Mutating a nanobody against an AraC family regulator

The target is an AraC family transcriptional regulator from Gammaproteobacteria, possibly a single domain of it.

Target sequence: MQNPVFHELPPLLIAGLREPLDDQSAKTIPLLWKKFAPYLGNIPCQKGRDAYGLCVKSNDSSNGLYYYMAGCEVSEFVDLPKDLSPLIVPAHKYVVFQHTKHISKIRETIDYVFDKWLPESGKQHNPQSIHFFERYTEDYNPETGFGGTEIWLPII

Starting nanobody, numbered sequentially like the target: QVKLEESGGGSVQAGGSLRLSCAASGHTSSIKAMGWFRQVPGKEREGVARITTNDSFIWYADSVRDRFTISQDNAKNTVYLQMNSLKLEDTAIYYCTLSDRSSYIFDTEDLVWGQGTQVTVSS

In silico complex, binder last:
């Protein structure tokens, strides 16, 4: 497994489509990405072309409520399409893992991060607003399912 | 091989409480997450609550949030579901589940399932 890289980021502004996480999410998240794909490159104030898949914990609810958002970064929230929701990700420290296998194996990388790397690392997960997110860079090839795929874990 | 044993089900009037328990035995060193599903007769199984064993990351279905609480005793490889303010719609067979992957929170394939315990809520 490749060595992860540490980053610290200021707040991220994400615009995207969101849905509750539940027992149907394995089926509905791919459909969510199909719905989101036409927006990529077409959102007012879009910042870059990276796509973000975020597991979001609600800040204003009791425990245990999570949403998934398929989105992209924007420099500000202006004239968002009606179906897109804004999300502000607070400033965090992150550890970043490269996913080098086919995208169908992304869950193996996520399991490695939480089940192997994190317990052995001496670092603490910071689950305050974001459980983790996937970042798909321009190097991701949707035809082959390889490249440009990162797992970002917020840490304390 | 891991085996699950549920207990604590039964009948209760609406507004009441029940506490379910599920103990894992056998090869338990691989357990990364445990949780509960339920099934109303004639409907598909639905997730209720899940917890990871190491970092206590917890998920609840929206329909039970603030009424149900999942907790665990890792020394006993046991997960609990405290069910408060029970409603008629909570009537179901409740299944304990476990996974050897923390991603179970979001992906329910390849689970080990218990035999289920009946919860019946009456008016």

All structures and binding outcomes here come from computed models of the complex, not from measurement.

The first mutant, F57R in the nanobody's CDR2, is predicted to diminish binding. Phe57 rests against the target's Tyr66 and His131, both on strands, whereas the arginine mutant cannot be placed reliably. A flexible, charged chain is probably a poor substitute for a flat ring on this aromatic patch.

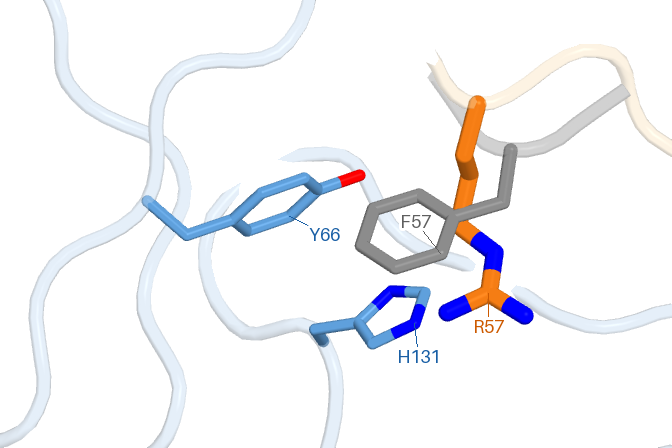
F57R beside target Tyr66 and His131, with the old side chain gray, the new one orange and target residues blue. Each close-up shows one of several predicted models, with close polar atoms joined by dashes; the text goes by what most predictions agree on, which may be fewer bonds.

With S103P in CDR3, predicted affinity falls sharply. Ser103 hydrogen-bonds to Asp111, on a target helix, through both backbone and side chain. Proline has neither an amide hydrogen nor a hydroxyl, which may explain why no dependable complex emerges.

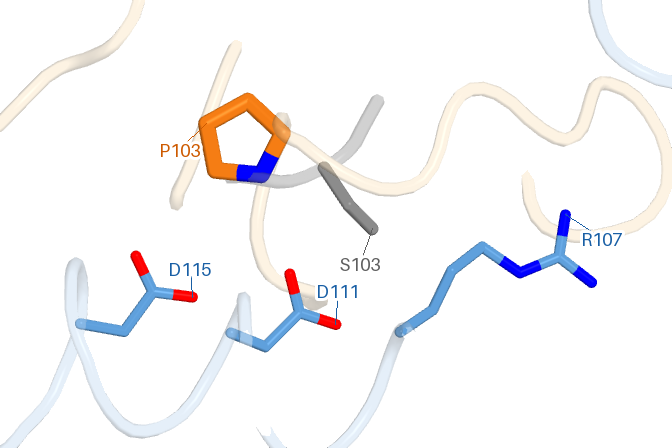
S103P laid onto the parent's pose, with target Arg107, Asp111 and Asp115.

W59Y, in CDR2, ranks lower than the parent sequence. Trp59 hydrogen-bonds to the backbone of target Leu21 and lies against Asp22. The mutant's placement is uncertain; tyrosine can also donate a hydrogen bond, but perhaps not from the position the indole reaches.

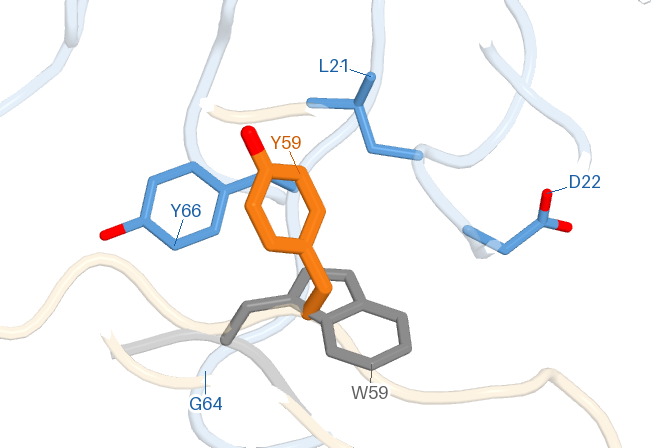
W59Y with target Leu21, Asp22, Gly64 and Tyr66.

The CDR1 mutation K32H is predicted to diminish binding greatly. Lys32 touches target Asp115, and with histidine the model finds no trustworthy pose. A shorter, mostly neutral side chain plausibly suits this acidic spot less well than a long, positive one.

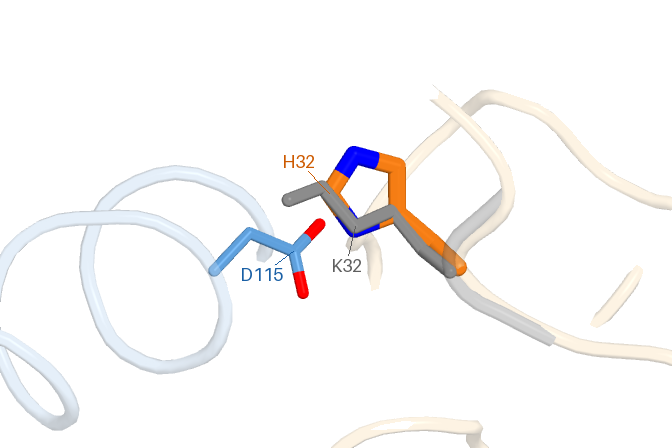
K32H laid onto the parent's pose, with target Asp115.

R101H, in CDR3, is predicted to boost binding. Arg101 contacts target Asp111 but also sits near the like charge of target Arg107. Histidine keeps the contact without that close positive pairing, though this alone does not establish the cause of the gain. The mutant becomes the parent sequence.

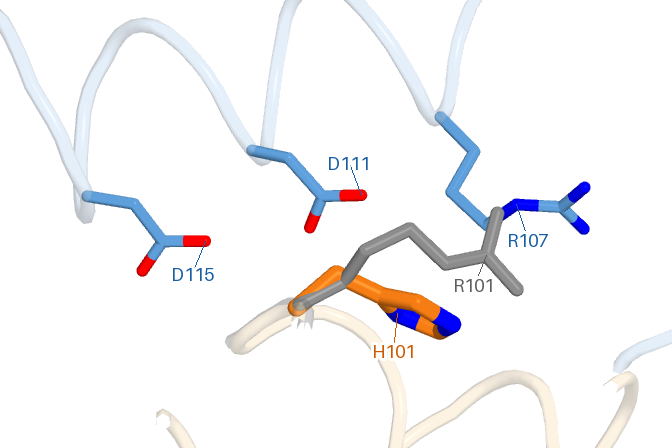
R101H with target Arg107, Asp111 and Asp115.

F57Y ranks far lower. The phenylalanine's contacts with target Tyr66 and His131 give way to an unresolved binding mode. Only a hydroxyl is added, so the site may have little room or little tolerance for a polar tip.

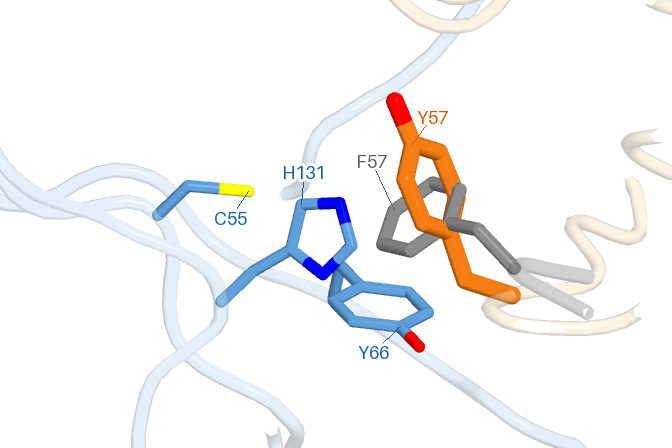
F57Y with target Cys55, Tyr66 and His131.

Combining S102N and S103P in CDR3 makes predicted affinity fall steeply. In the parent, Ser102 hydrogen-bonds to target Asp115 through backbone and side chain, while Ser103 does the same with Asp111 and touches target Arg107. The mutant has no reliable pose. S103P was already very damaging alone, so the effect of asparagine remains unknown.

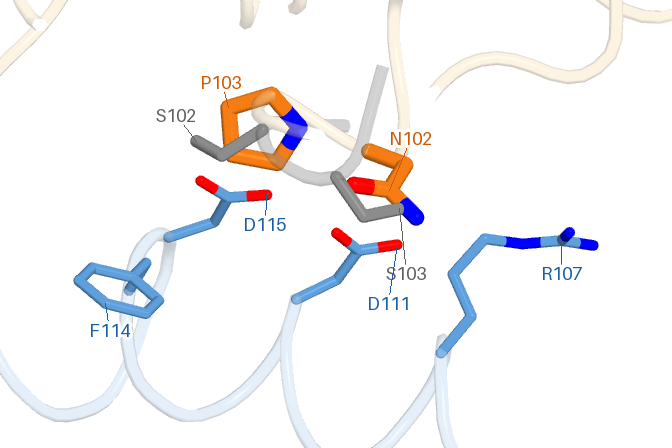
S102N and S103P laid onto the parent's pose, with target Arg107, Asp111, Phe114 and Asp115.

The CDR2 pair D55G and S56D ranks higher. Asp55 only grazes target Phe114, His125 and His131, and Ser56 has no lasting partner. Afterwards Gly55 makes no persistent contact, but Asp56 hydrogen-bonds to His125 in a target loop. The carboxylate may be better placed one position along, and glycine may ease the turn, but their contributions are not separated. Both mutations enter the parent sequence.

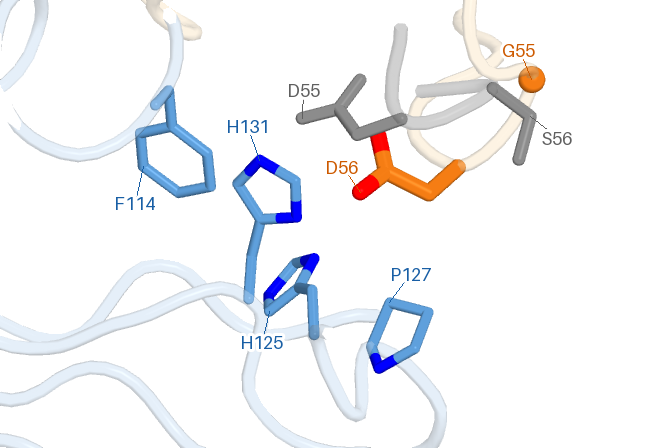
D55G and S56D with target Phe114, His125, Pro127 and His131.

Predicted affinity falls with D56P. The hydrogen bond to target His125 disappears, and proline finds no stable partner. Farther away, the nanobody's Phe106 moves from target Asp22 and Asp23 toward Leu21, Cys55 and His131. The result suggests that the aspartate is useful, although proline also constrains the backbone.

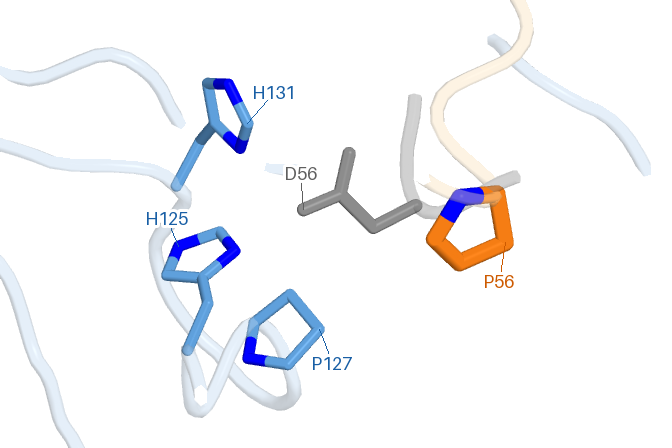
D56P with target His125, Pro127 and His131.

K32H, made on the updated parent sequence, again ranks far lower. The lysine's contact with target Asp115 is replaced by no dependable arrangement, so the changes in CDR2 and CDR3 do not appear to make it dispensable.

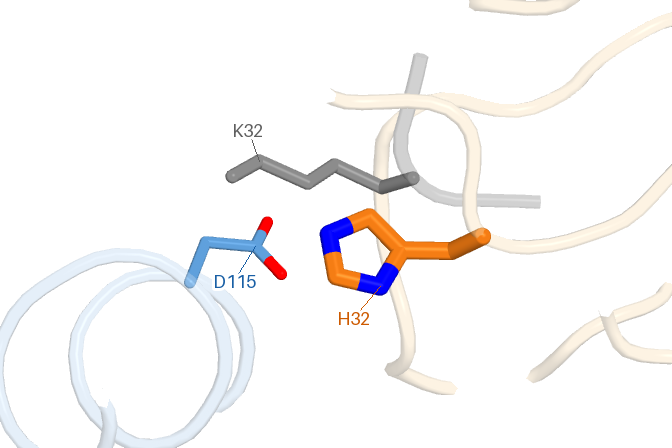
K32H with target Asp115.

F57L is predicted to diminish binding markedly. Leucine still touches target His131 but loses Tyr66, and a new hydrogen bond from the nanobody's His101 to target Arg107 does not compensate. Taken with the arginine and tyrosine mutants, this suggests a need for a flat, nonpolar ring rather than hydrophobicity alone.

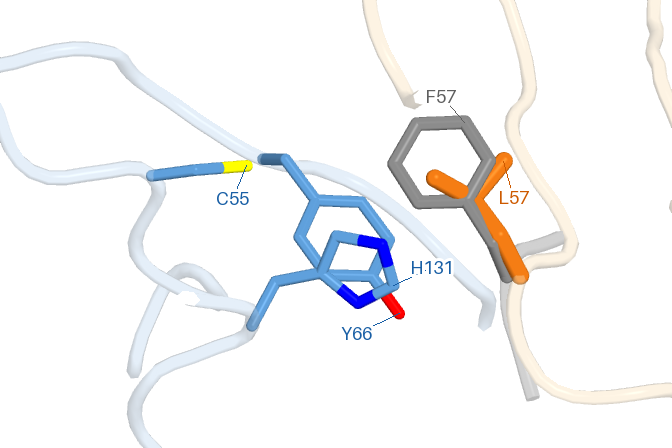
F57L with target Cys55, Tyr66 and His131.

The CDR3 mutant carrying H101G and Y104W ranks far below the parent sequence. In the parent, His101 touches target Asp111, while Tyr104 nestles among target Leu21, Cys55, Tyr68 and Phe132 and hydrogen-bonds to Glu134. The mutant cannot be positioned with confidence. Glycine removes a side chain and loosens the loop, and tryptophan adds bulk while dropping the hydroxyl; either or both could be responsible.

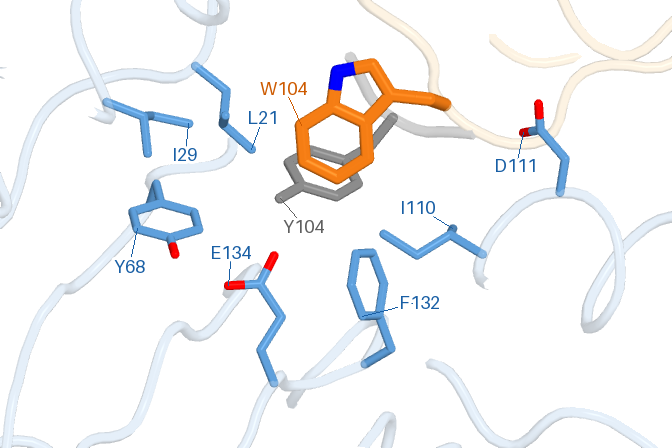
Y104W with target Leu21, Ile29, Tyr68, Ile110, Asp111, Phe132 and Glu134.

When F57Y is repeated alongside Gly55 and Asp56, predicted affinity again falls sharply. No credible pose replaces the phenylalanine's fit against target Tyr66 and His131, so the apparent intolerance of the hydroxyl persists with new neighbors.

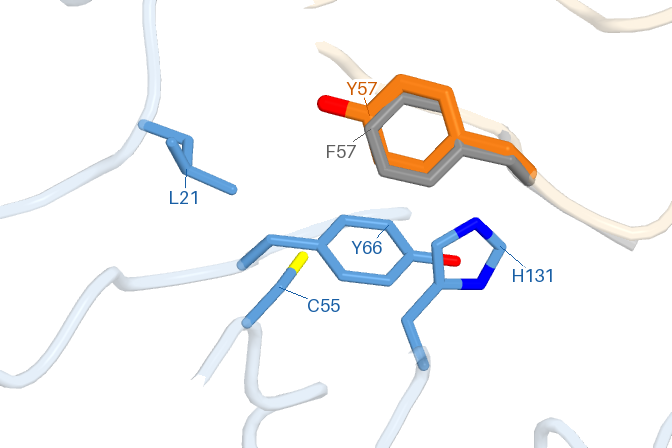
F57Y laid onto the parent's pose, with target Leu21, Cys55, Tyr66 and His131.

H101R, which restores the starting residue, is predicted to boost binding. Both side chains contact target Asp111. The visible change is at the nanobody's Phe106, which leaves target Asp22 and Asp23, settles against Leu21 and Ile29, and forms a backbone-to-backbone hydrogen bond with Ala26. Those nonpolar neighbors should suit a phenyl ring better. Since the opposite mutation also ranked higher earlier, the preference may depend on the altered CDR2 or reflect variation between predictions; the local contacts do not settle it. Arg101 is carried forward in the parent sequence.

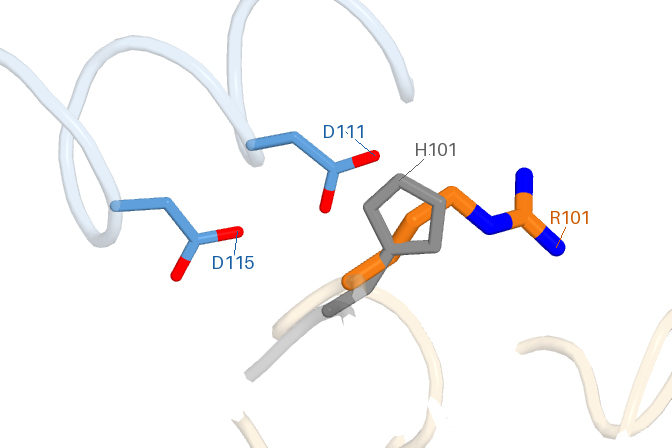
H101R with target Asp111 and Asp115.

With Arg101 back in place, K32H is once more predicted to diminish binding severely. Lys32 meets target Asp115 as before, and the histidine mutant remains poorly defined. The consistency across parents supports a need for lysine's reach or charge.

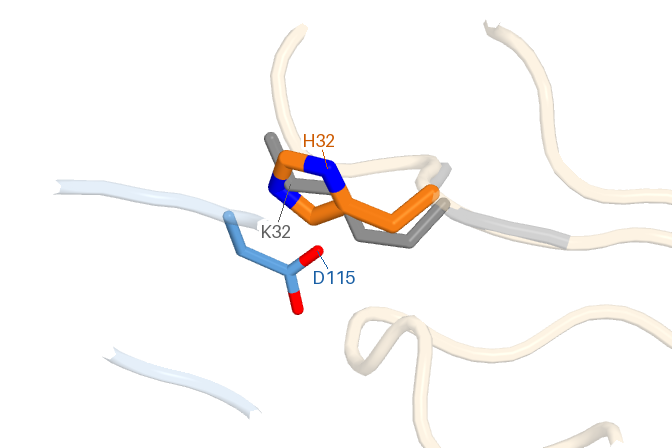
K32H with target Asp115.

D56Y brings a large fall in predicted affinity. Asp56 hydrogen-bonds to target His125 and lies against it and Pro127, whereas tyrosine holds no consistent contact. Losses spread across the interface: the nanobody's Phe57 leaves target Leu21, its Arg65 loses a hydrogen bond to the backbone of target Asn63, and its Ser103 parts from target Arg107. As with proline, losing the carboxylate probably matters, and the bulky ring may also shift the nanobody.

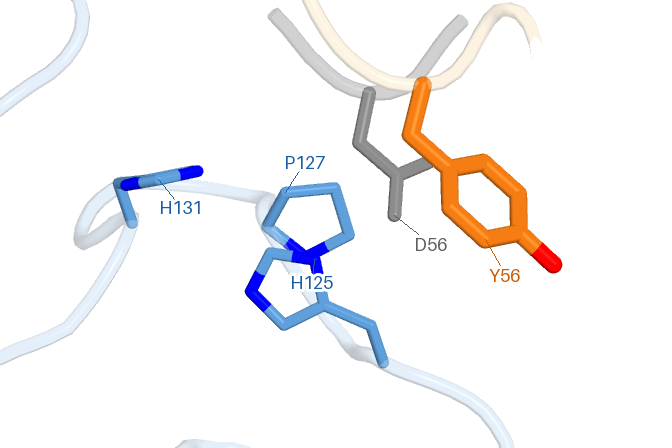
D56Y with target His125, Pro127 and His131.

S102L ranks far lower. In this parent, Ser102 hydrogen-bonds to target Asp111 and Asp115 through its backbone, adds a side-chain bond to Asp115 and touches Phe114. Leucine yields no convincing complex, presumably because it puts nonpolar bulk where a small hydroxyl meets a carboxylate.

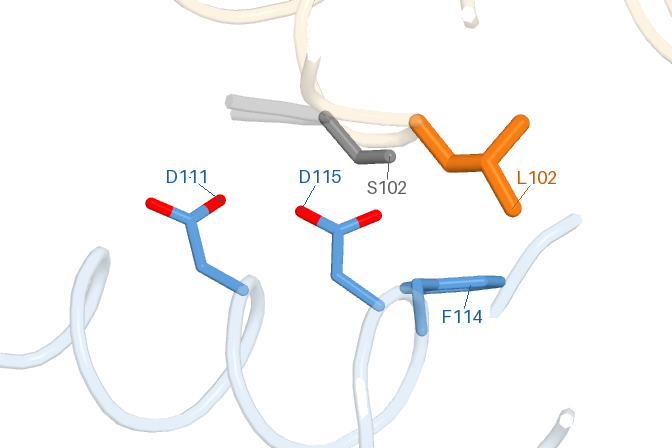
S102L with target Asp111, Phe114 and Asp115.

R101I is predicted to diminish binding strongly. Arg101 lies against target Asp111, while the isoleucine mutant has no well-defined pose. Arginine and histidine both offer polar nitrogens to this acidic surface, which a branched hydrocarbon cannot do.

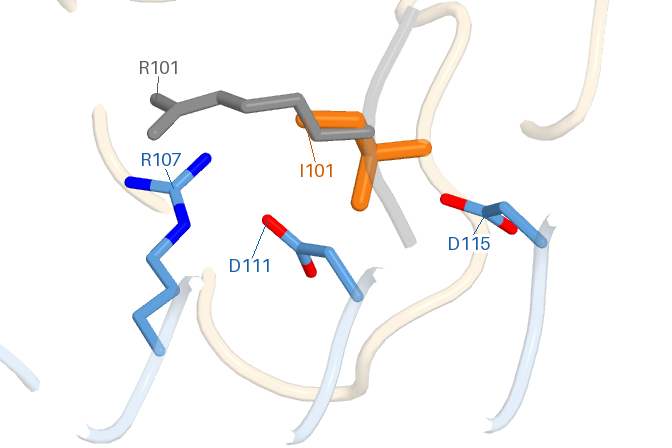
R101I with target Arg107, Asp111 and Asp115.

The best design is the parent sequence left by H101R. It differs from the start only by D55G and S56D, ranks far higher, and has a confidently predicted interface.

Final sequence: QVKLEESGGGSVQAGGSLRLSCAASGHTSSIKAMGWFRQVPGKEREGVARITTNGDFIWYADSVRDRFTISQDNAKNTVYLQMNSLKLEDTAIYYCTLSDRSSYIFDTEDLVWGQGTQVTVSS

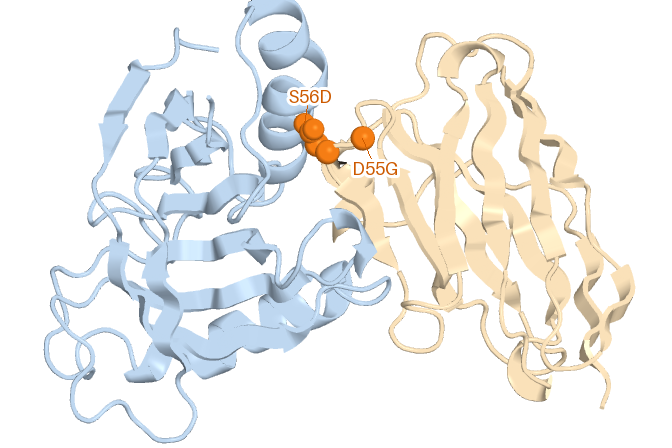
The whole final complex, with the target pale blue, the nanobody pale orange and the side chains that differ from the start as orange spheres.

Against this target, the predictions favor small hydrogen-bond donors facing the helix that carries Asp111 and Asp115. The nanobody's Ser102 and Ser103 fill that role, flanked by a long, positive Lys32 and a polar residue at 101, where arginine ranks best in the final context. In CDR2 they favor phenylalanine at 57 against target Tyr66 and His131, tryptophan at 59 by the backbone of target Leu21, and aspartate at 56 facing target His125, tested together with glycine at 55.

Other contacts in the final model were never mutated, so their importance is untested. The nanobody's Phe106 sits among target Leu21, Ile29, Cys55 and Phe132, and its Asp107 forms a salt bridge with target Arg107. Framework residues also take part, with Phe37 and Gly47 at target Asp23, and Tyr60 and Arg65 along the target loop from Asn63 to Leu65.

The predictions disfavor proline at 56 or 103, tyrosine at 56 or 59, histidine at 32, leucine at 102, isoleucine at 101, and the pairing of Gly101 with Trp104. At 57 they disfavor every replacement tried, even one as close as tyrosine.